# Fitting a minibinder to the edge of a β-sheet

An exposed β-strand offers a row of backbone hydrogen bonds, but water can satisfy those too. A binder has to pair with the strand while also accommodating the greasy and polar side chains around it. That was the problem posed by this site on a 3-oxoacyl-ACP synthase from Bacteroidota. Every structure and binding effect described here was computed, and none was measured.

Target sequence: MVEETYIEKVCIVRANSIVVDTVPRFSSDDSLFAEFSKQAFRQINPEYPKFFKMDSLSKLAVLAAEYLLEGQPIDDLALVLANRSGSLDTDVRHQESIQNEQEYYPSPATFVYTLANICAGEISIRHGLQTENAFFIAEDYPINTARSYTEYLLKSGKAKRVLCGWVEFFEEKYDAVLYIVSPKGTNKHSAENIKKLFE

Starting binder, 75 residues: GEELLYRSRRQAVVEIPIDPSEVSEADADDAEKLSSVAHKYARIAERELGDGFRLEDFQFDFGRETKLQLFLRRQ

In the starting model, the binder's third strand paired with target Asn133, Phe135 and Ile137. Its helix lay against target Tyr149 and Tyr152, while Asp29, in the preceding loop, hydrogen-bonded to target Thr145 and Ser148. At each step, a script made replacements in the template, meaning the best design so far.

## Step 1: Lys67 and Arg73

With isoleucine in place of Lys67 and phenylalanine in place of Arg73, the binder came out far behind in the prediction. On its fourth strand, Lys67 had only grazed target Tyr113, and Arg73 had no consistent partner. The variant could not be placed reliably. Trading exposed charges for greasy groups may have been costly, but the contacts did not explain the loss. The template stayed.

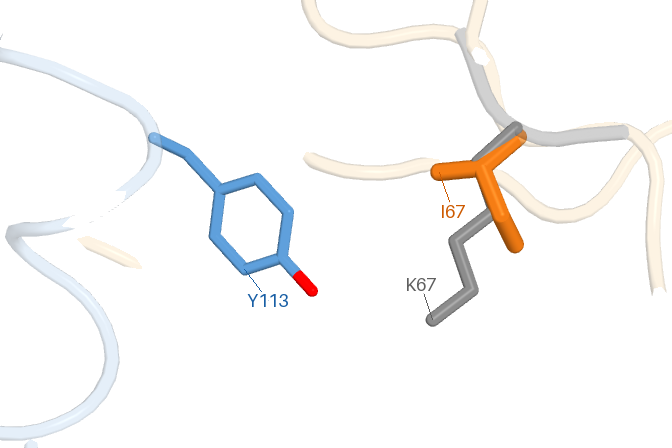
Isoleucine in place of Lys67, laid onto the earlier pose near target Tyr113, with the old side chain gray, the new one orange and target residues blue. Throughout, dashed lines are the polar contacts of just the one model drawn; some don't hold up in repeat predictions, and the text doesn't count them.

## Step 2: Glu15 and Ala28

Arginine in place of Glu15, together with valine in place of Ala28, made predicted binding stronger. On the second strand, Glu15 had brushed target Tyr113, whereas arginine made no lasting contact. Loop residue 28 kept its backbone hydrogen bond to target Thr145, and binder Phe62 gained packing against target Phe136. Neither replacement could be credited alone, and both entered the template.

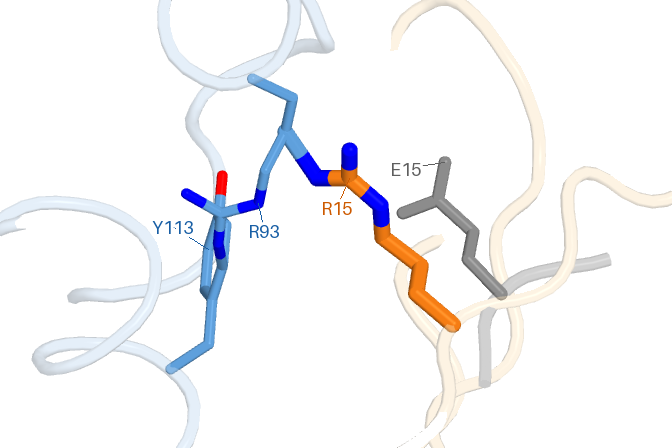
Arginine in place of Glu15, with target Arg93 and Tyr113.

## Step 3: Leu4 and Gln59

Glutamate in place of Leu4 and asparagine in place of Gln59 left predicted binding much weaker. Leu4, on the first strand, had no regular contact with the target, but Gln59, on the pairing strand, had rested on target Phe135 and Ile137. Asparagine's shorter reach might have spoiled that fit, or the new charge might have disturbed the binder's sheet. No dependable pose emerged, and both were dropped.

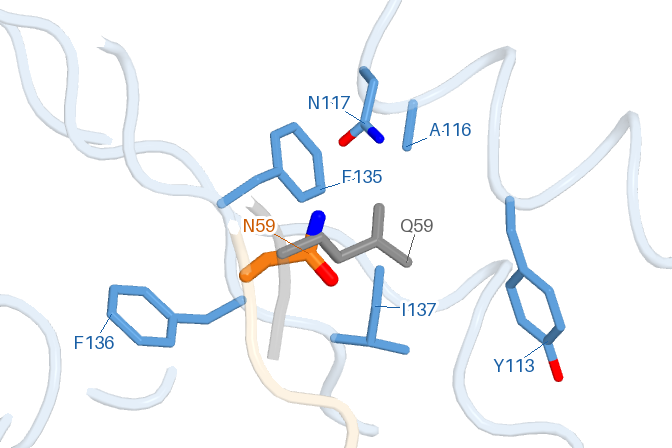
Asparagine in place of Gln59, laid onto the earlier pose near target Asn117, Phe135 and Ile137.

## Step 4: Arg15

Aspartate in place of Arg15 put the design far behind in the prediction. Arginine had held no stable contact, yet without it the binder's placement became uncertain. Aspartate reverses the charge and is poorly suited to β-strands, so the cause may have been electrostatics or the binder's own fold. Arginine stayed.

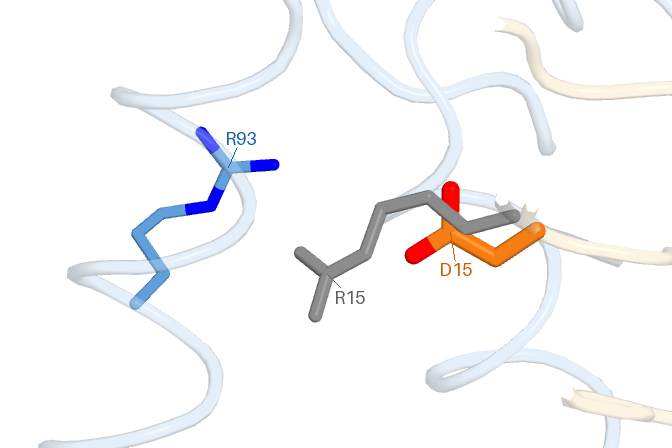
Aspartate in place of Arg15, with target Arg93.

## Step 5: Arg7 and Glu56

The next variant carried glutamate in place of Arg7 and phenylalanine in place of Glu56, and its predicted binding was much weaker. First-strand position 7 had no persistent partner in either form. On the pairing strand, Glu56 had skimmed target Glu132 and Asn133, while phenylalanine packed against target Gly121 and Ser124 and paired with the Asn133 backbone.

The binder shifted, its Gln59 gained a hydrogen bond to the target Asn117 backbone, and its His39 lost packing on target Glu132. New contacts evidently did not guarantee a gain, and the pair was discarded.

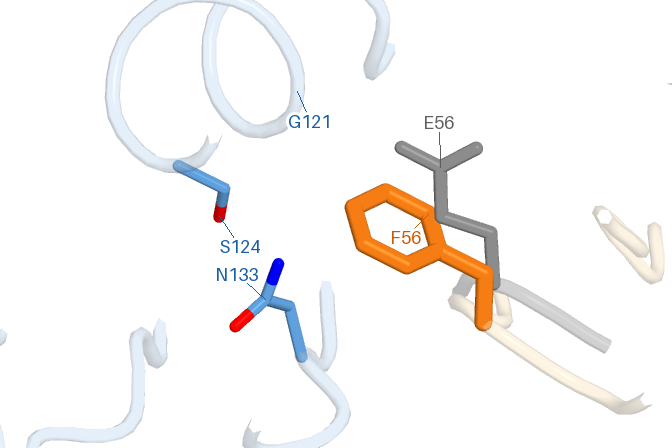
Phenylalanine in place of Glu56, with target Gly121, Ser124 and Asn133.

## Step 6: Arg15 and Glu32

With serine in place of Arg15 and leucine in place of Glu32, the design fell far behind in the prediction. Glu32, in the helix, had packed on target Tyr152. Leucine can suit an aromatic neighbor, but no trustworthy pose was available to show whether it did. Losing Arg15 might have been enough to cause the drop. Neither replacement was kept.

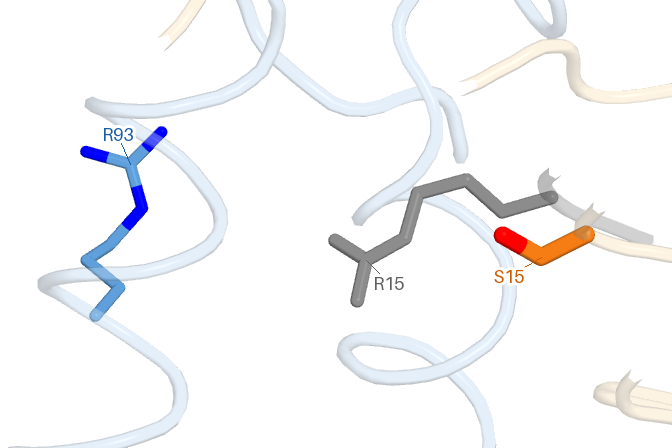
Serine in place of Arg15, with target Arg93.

## Step 7: Leu4 and Leu55

Tryptophan in place of Leu4 and lysine in place of Leu55 weakened predicted binding sharply. Leu4 had no settled target contact, and third-strand Leu55 had just reached target Glu132. Although lysine could in principle pair with that acid, the variant found no convincing placement. The leucines may have supported the binder's fold, and both remained.

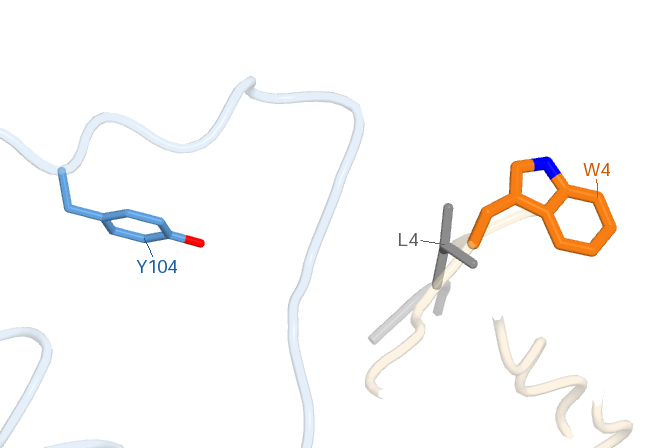
Tryptophan in place of Leu4, with target Tyr104.

## Step 8: Phe62 and Phe71

Leucine in place of both Phe62 and Phe71 brought the design out ahead in the prediction. Just past the pairing strand, Phe62 had packed on target Phe136. Leu62 kept that contact, added target Pro142 and Thr145, and formed a backbone hydrogen bond with target Ile137. Fourth-strand position 71 touched target Asn117 only lightly, before and after.

As the pose adjusted, binder Leu34 also met target Phe136. The smaller side chain at 62 plausibly let the strand settle closer, though it was not tested alone. Both leucines joined the template.

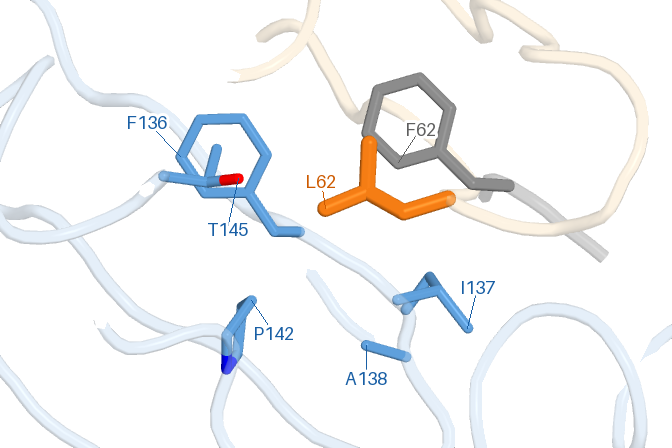
Leucine in place of Phe62, with target Phe136, Ile137, Pro142 and Thr145.

## Step 9: Arg15 and Ala31

Asparagine in place of Arg15, combined with isoleucine in place of Ala31, gave much weaker predicted binding. Ala31 had tucked the helix against target Tyr149 and Tyr152, where a branched side chain might not fit. However, the variant's pose was unresolved, and it also lacked Arg15, so crowding remained a guess. The template was unchanged.

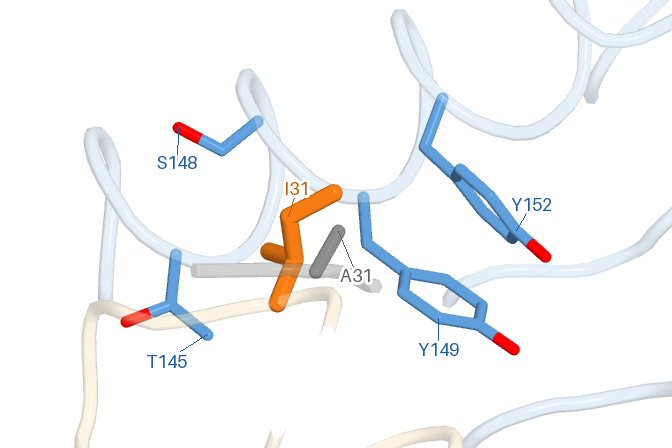
Isoleucine in place of Ala31, with target Thr145, Ser148, Tyr149 and Tyr152.

## Step 10: Asp57

With serine in place of Asp57, predicted binding became much stronger. In the template, this pairing-strand aspartate had packed on target Asn117 and hydrogen-bonded to target Asn133. Serine nestled against Asn133, bonding to both its side chain and its backbone. The binder shifted, its Ser35 gained a hydrogen bond to target Tyr149, and its Glu56 and Leu71 packed on target Gly121 and Asn117, respectively.

A small hydroxyl can donate and accept hydrogen bonds, and it costs less to bury than a carboxylate, which probably suited this close approach. Serine was carried forward.

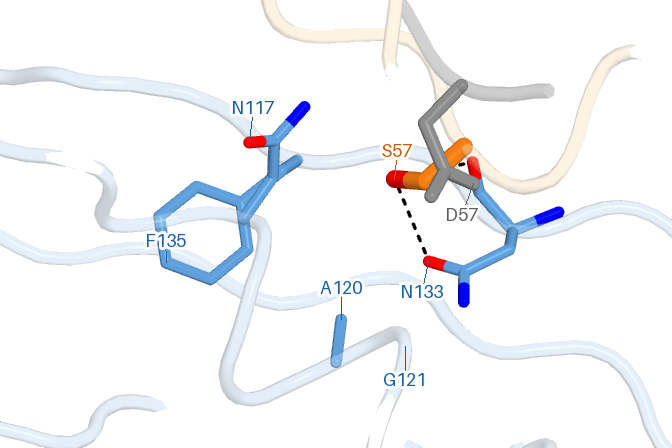
Serine in place of Asp57, with target Asn117, Gly121 and Asn133.

## Step 11: Val13

Isoleucine in place of Val13 left predicted binding about the same. Both side chains packed from the second strand onto target Leu115, although the pose moved. This hydrophobic contact apparently had room for the extra carbon but little use for it. Valine was retained.

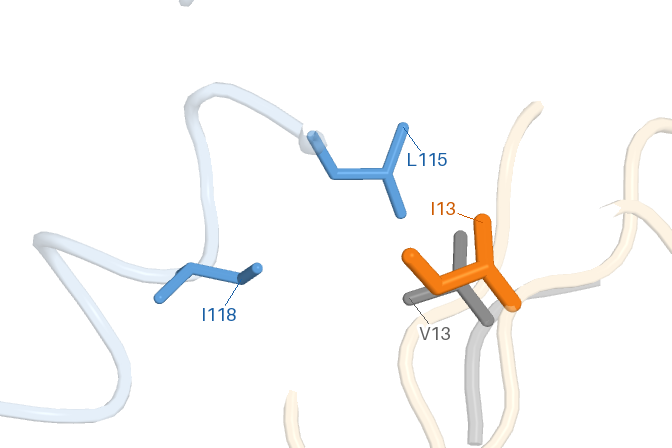
Isoleucine in place of Val13, with target Leu115 and Ile118.

## Step 12: Ala26

Given aspartate in place of Ala26, the design came out roughly level in the prediction. Neither residue engaged the target from this loop, where water could presumably accommodate the charge. The pose shifted and binder His39 lost its packing on target Glu132, at no apparent cost. The template kept alanine.

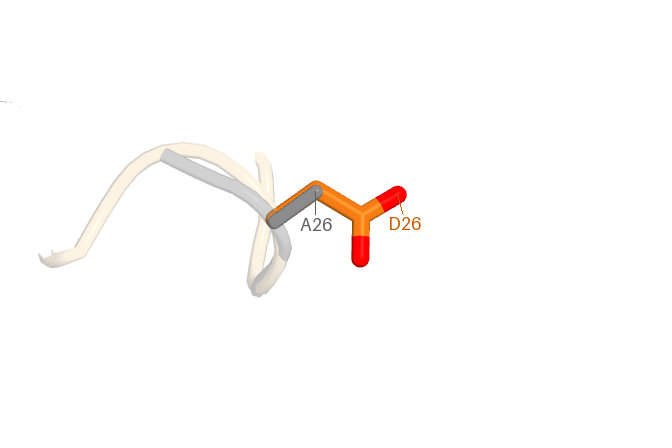
Aspartate in place of Ala26, with no target residue close enough to draw.

## Step 13: Phe58 and Asp61

Threonine in place of Phe58 and leucine in place of Asp61, both on the pairing strand, sent the design far behind in the prediction. Phe58 had covered target Glu132, Ala134 and Tyr149. Threonine preserved the backbone bonds to target Asn133 and Phe135 but lost that packing, while position 61 still rested on target Ile137.

In the shifted pose, binder Ala31 and Leu34 found new contacts, but the Ser35 bond to target Tyr149 and the Ser57 bond to the target Asn133 backbone disappeared. Removing the ring was the likelier cause, though it was not isolated. Both replacements were rejected.

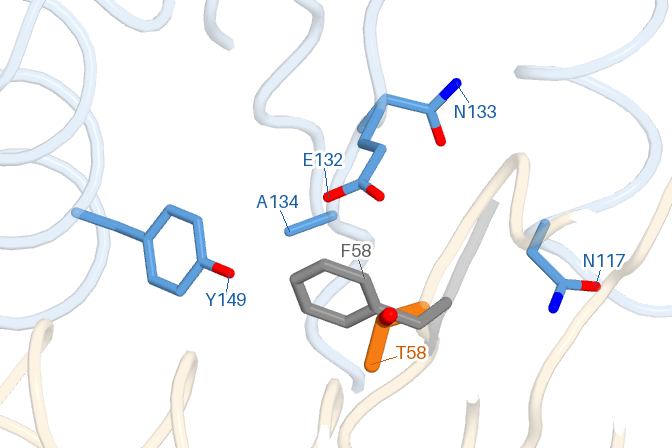
Threonine in place of Phe58, with target Glu132, Asn133, Ala134 and Tyr149.

## Step 14: Val13 and Gln69

Pairing isoleucine in place of Val13 with threonine in place of Gln69 made little difference to predicted binding. As the binder moved, residue 13 exchanged target Leu115 for Thr114. On the fourth strand, Gln69 had glanced off target Thr114, Leu115 and Asn117, and the shorter threonine still grazed Thr114 and Asn117. These peripheral contacts seemed adaptable, and the template stood.

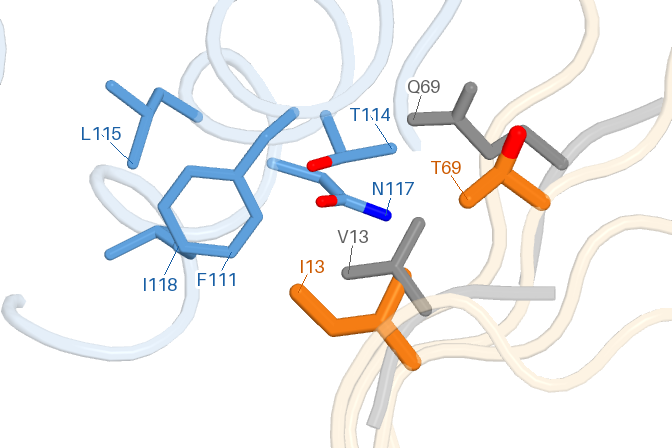
Threonine in place of Gln69 and isoleucine in place of Val13, with target Thr114, Leu115 and Asn117.

## Step 15: Thr66 and Gln69

With isoleucine in place of Thr66 and threonine in place of Gln69, the design came out ahead in the prediction. Loop position 66 had no sustained target contact either way, Thr69 only brushed target Asn117, and binder His39 lost packing on target Glu132. The contacts therefore offered no explanation. Threonine's neutral showing alongside Ile13 hinted at a role for Ile66, but neither replacement was tested alone. Both were kept.

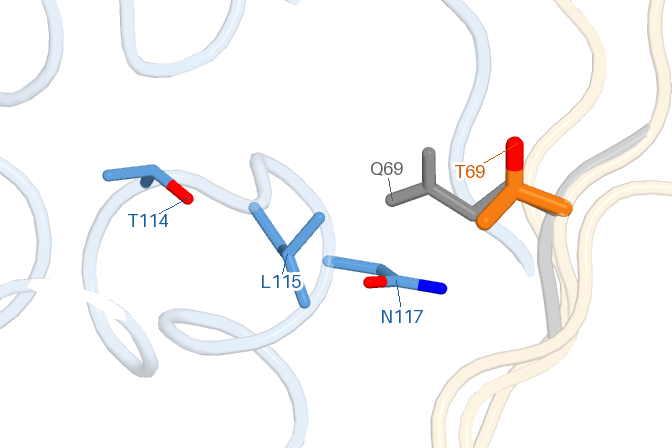
Threonine in place of Gln69, with target Thr114, Leu115 and Asn117.

## What the predictions favor

The best design came from step 15 and carried Arg15, Val28, Ser57, Leu62, Ile66, Thr69 and Leu71. Its interface was modelled with confidence, and its predicted binding was much stronger than the starting binder's.

Final sequence: GEELLYRSRRQAVVRIPIDPSEVSEADVDDAEKLSSVAHKYARIAERELGDGFRLESFQFDLGREIKLTLLLRRQ

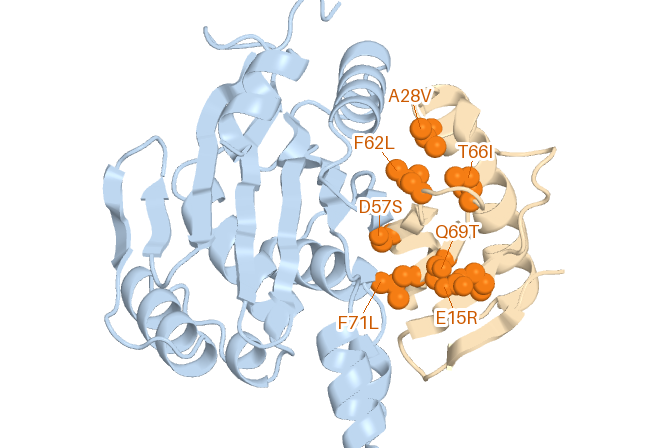
The final complex, with the target pale blue, the binder pale orange and side chains that differ from the start as orange spheres.

The predictions favor a closely paired strand at binder positions 57 to 62, running along target Asn133 to Ile137. The clearest preference was for small, neutral serine over aspartate at 57. The favored pattern continued with aromatic Phe58 against target Ala134 and Tyr149, long polar Gln59 across target Phe135 and Ile137, and hydrophobic Phe60 and Leu62 on target Phe136.

Beside the strand, binder Asp29 supplied hydrogen bonds to target Thr145 and Ser148, while small Ala31 and Ser35 fitted against the target's tyrosines. Binder Val13 gave a more forgiving hydrophobic contact with target Leu115.

The predictions argue against short polar or acidic residues in place of binder Arg15, even though it had no steady partner. They also suggest caution about shrinking binder Phe58 or Gln59, enlarging Ala31, or making Glu56 aromatic, although each of those was tried only alongside another replacement.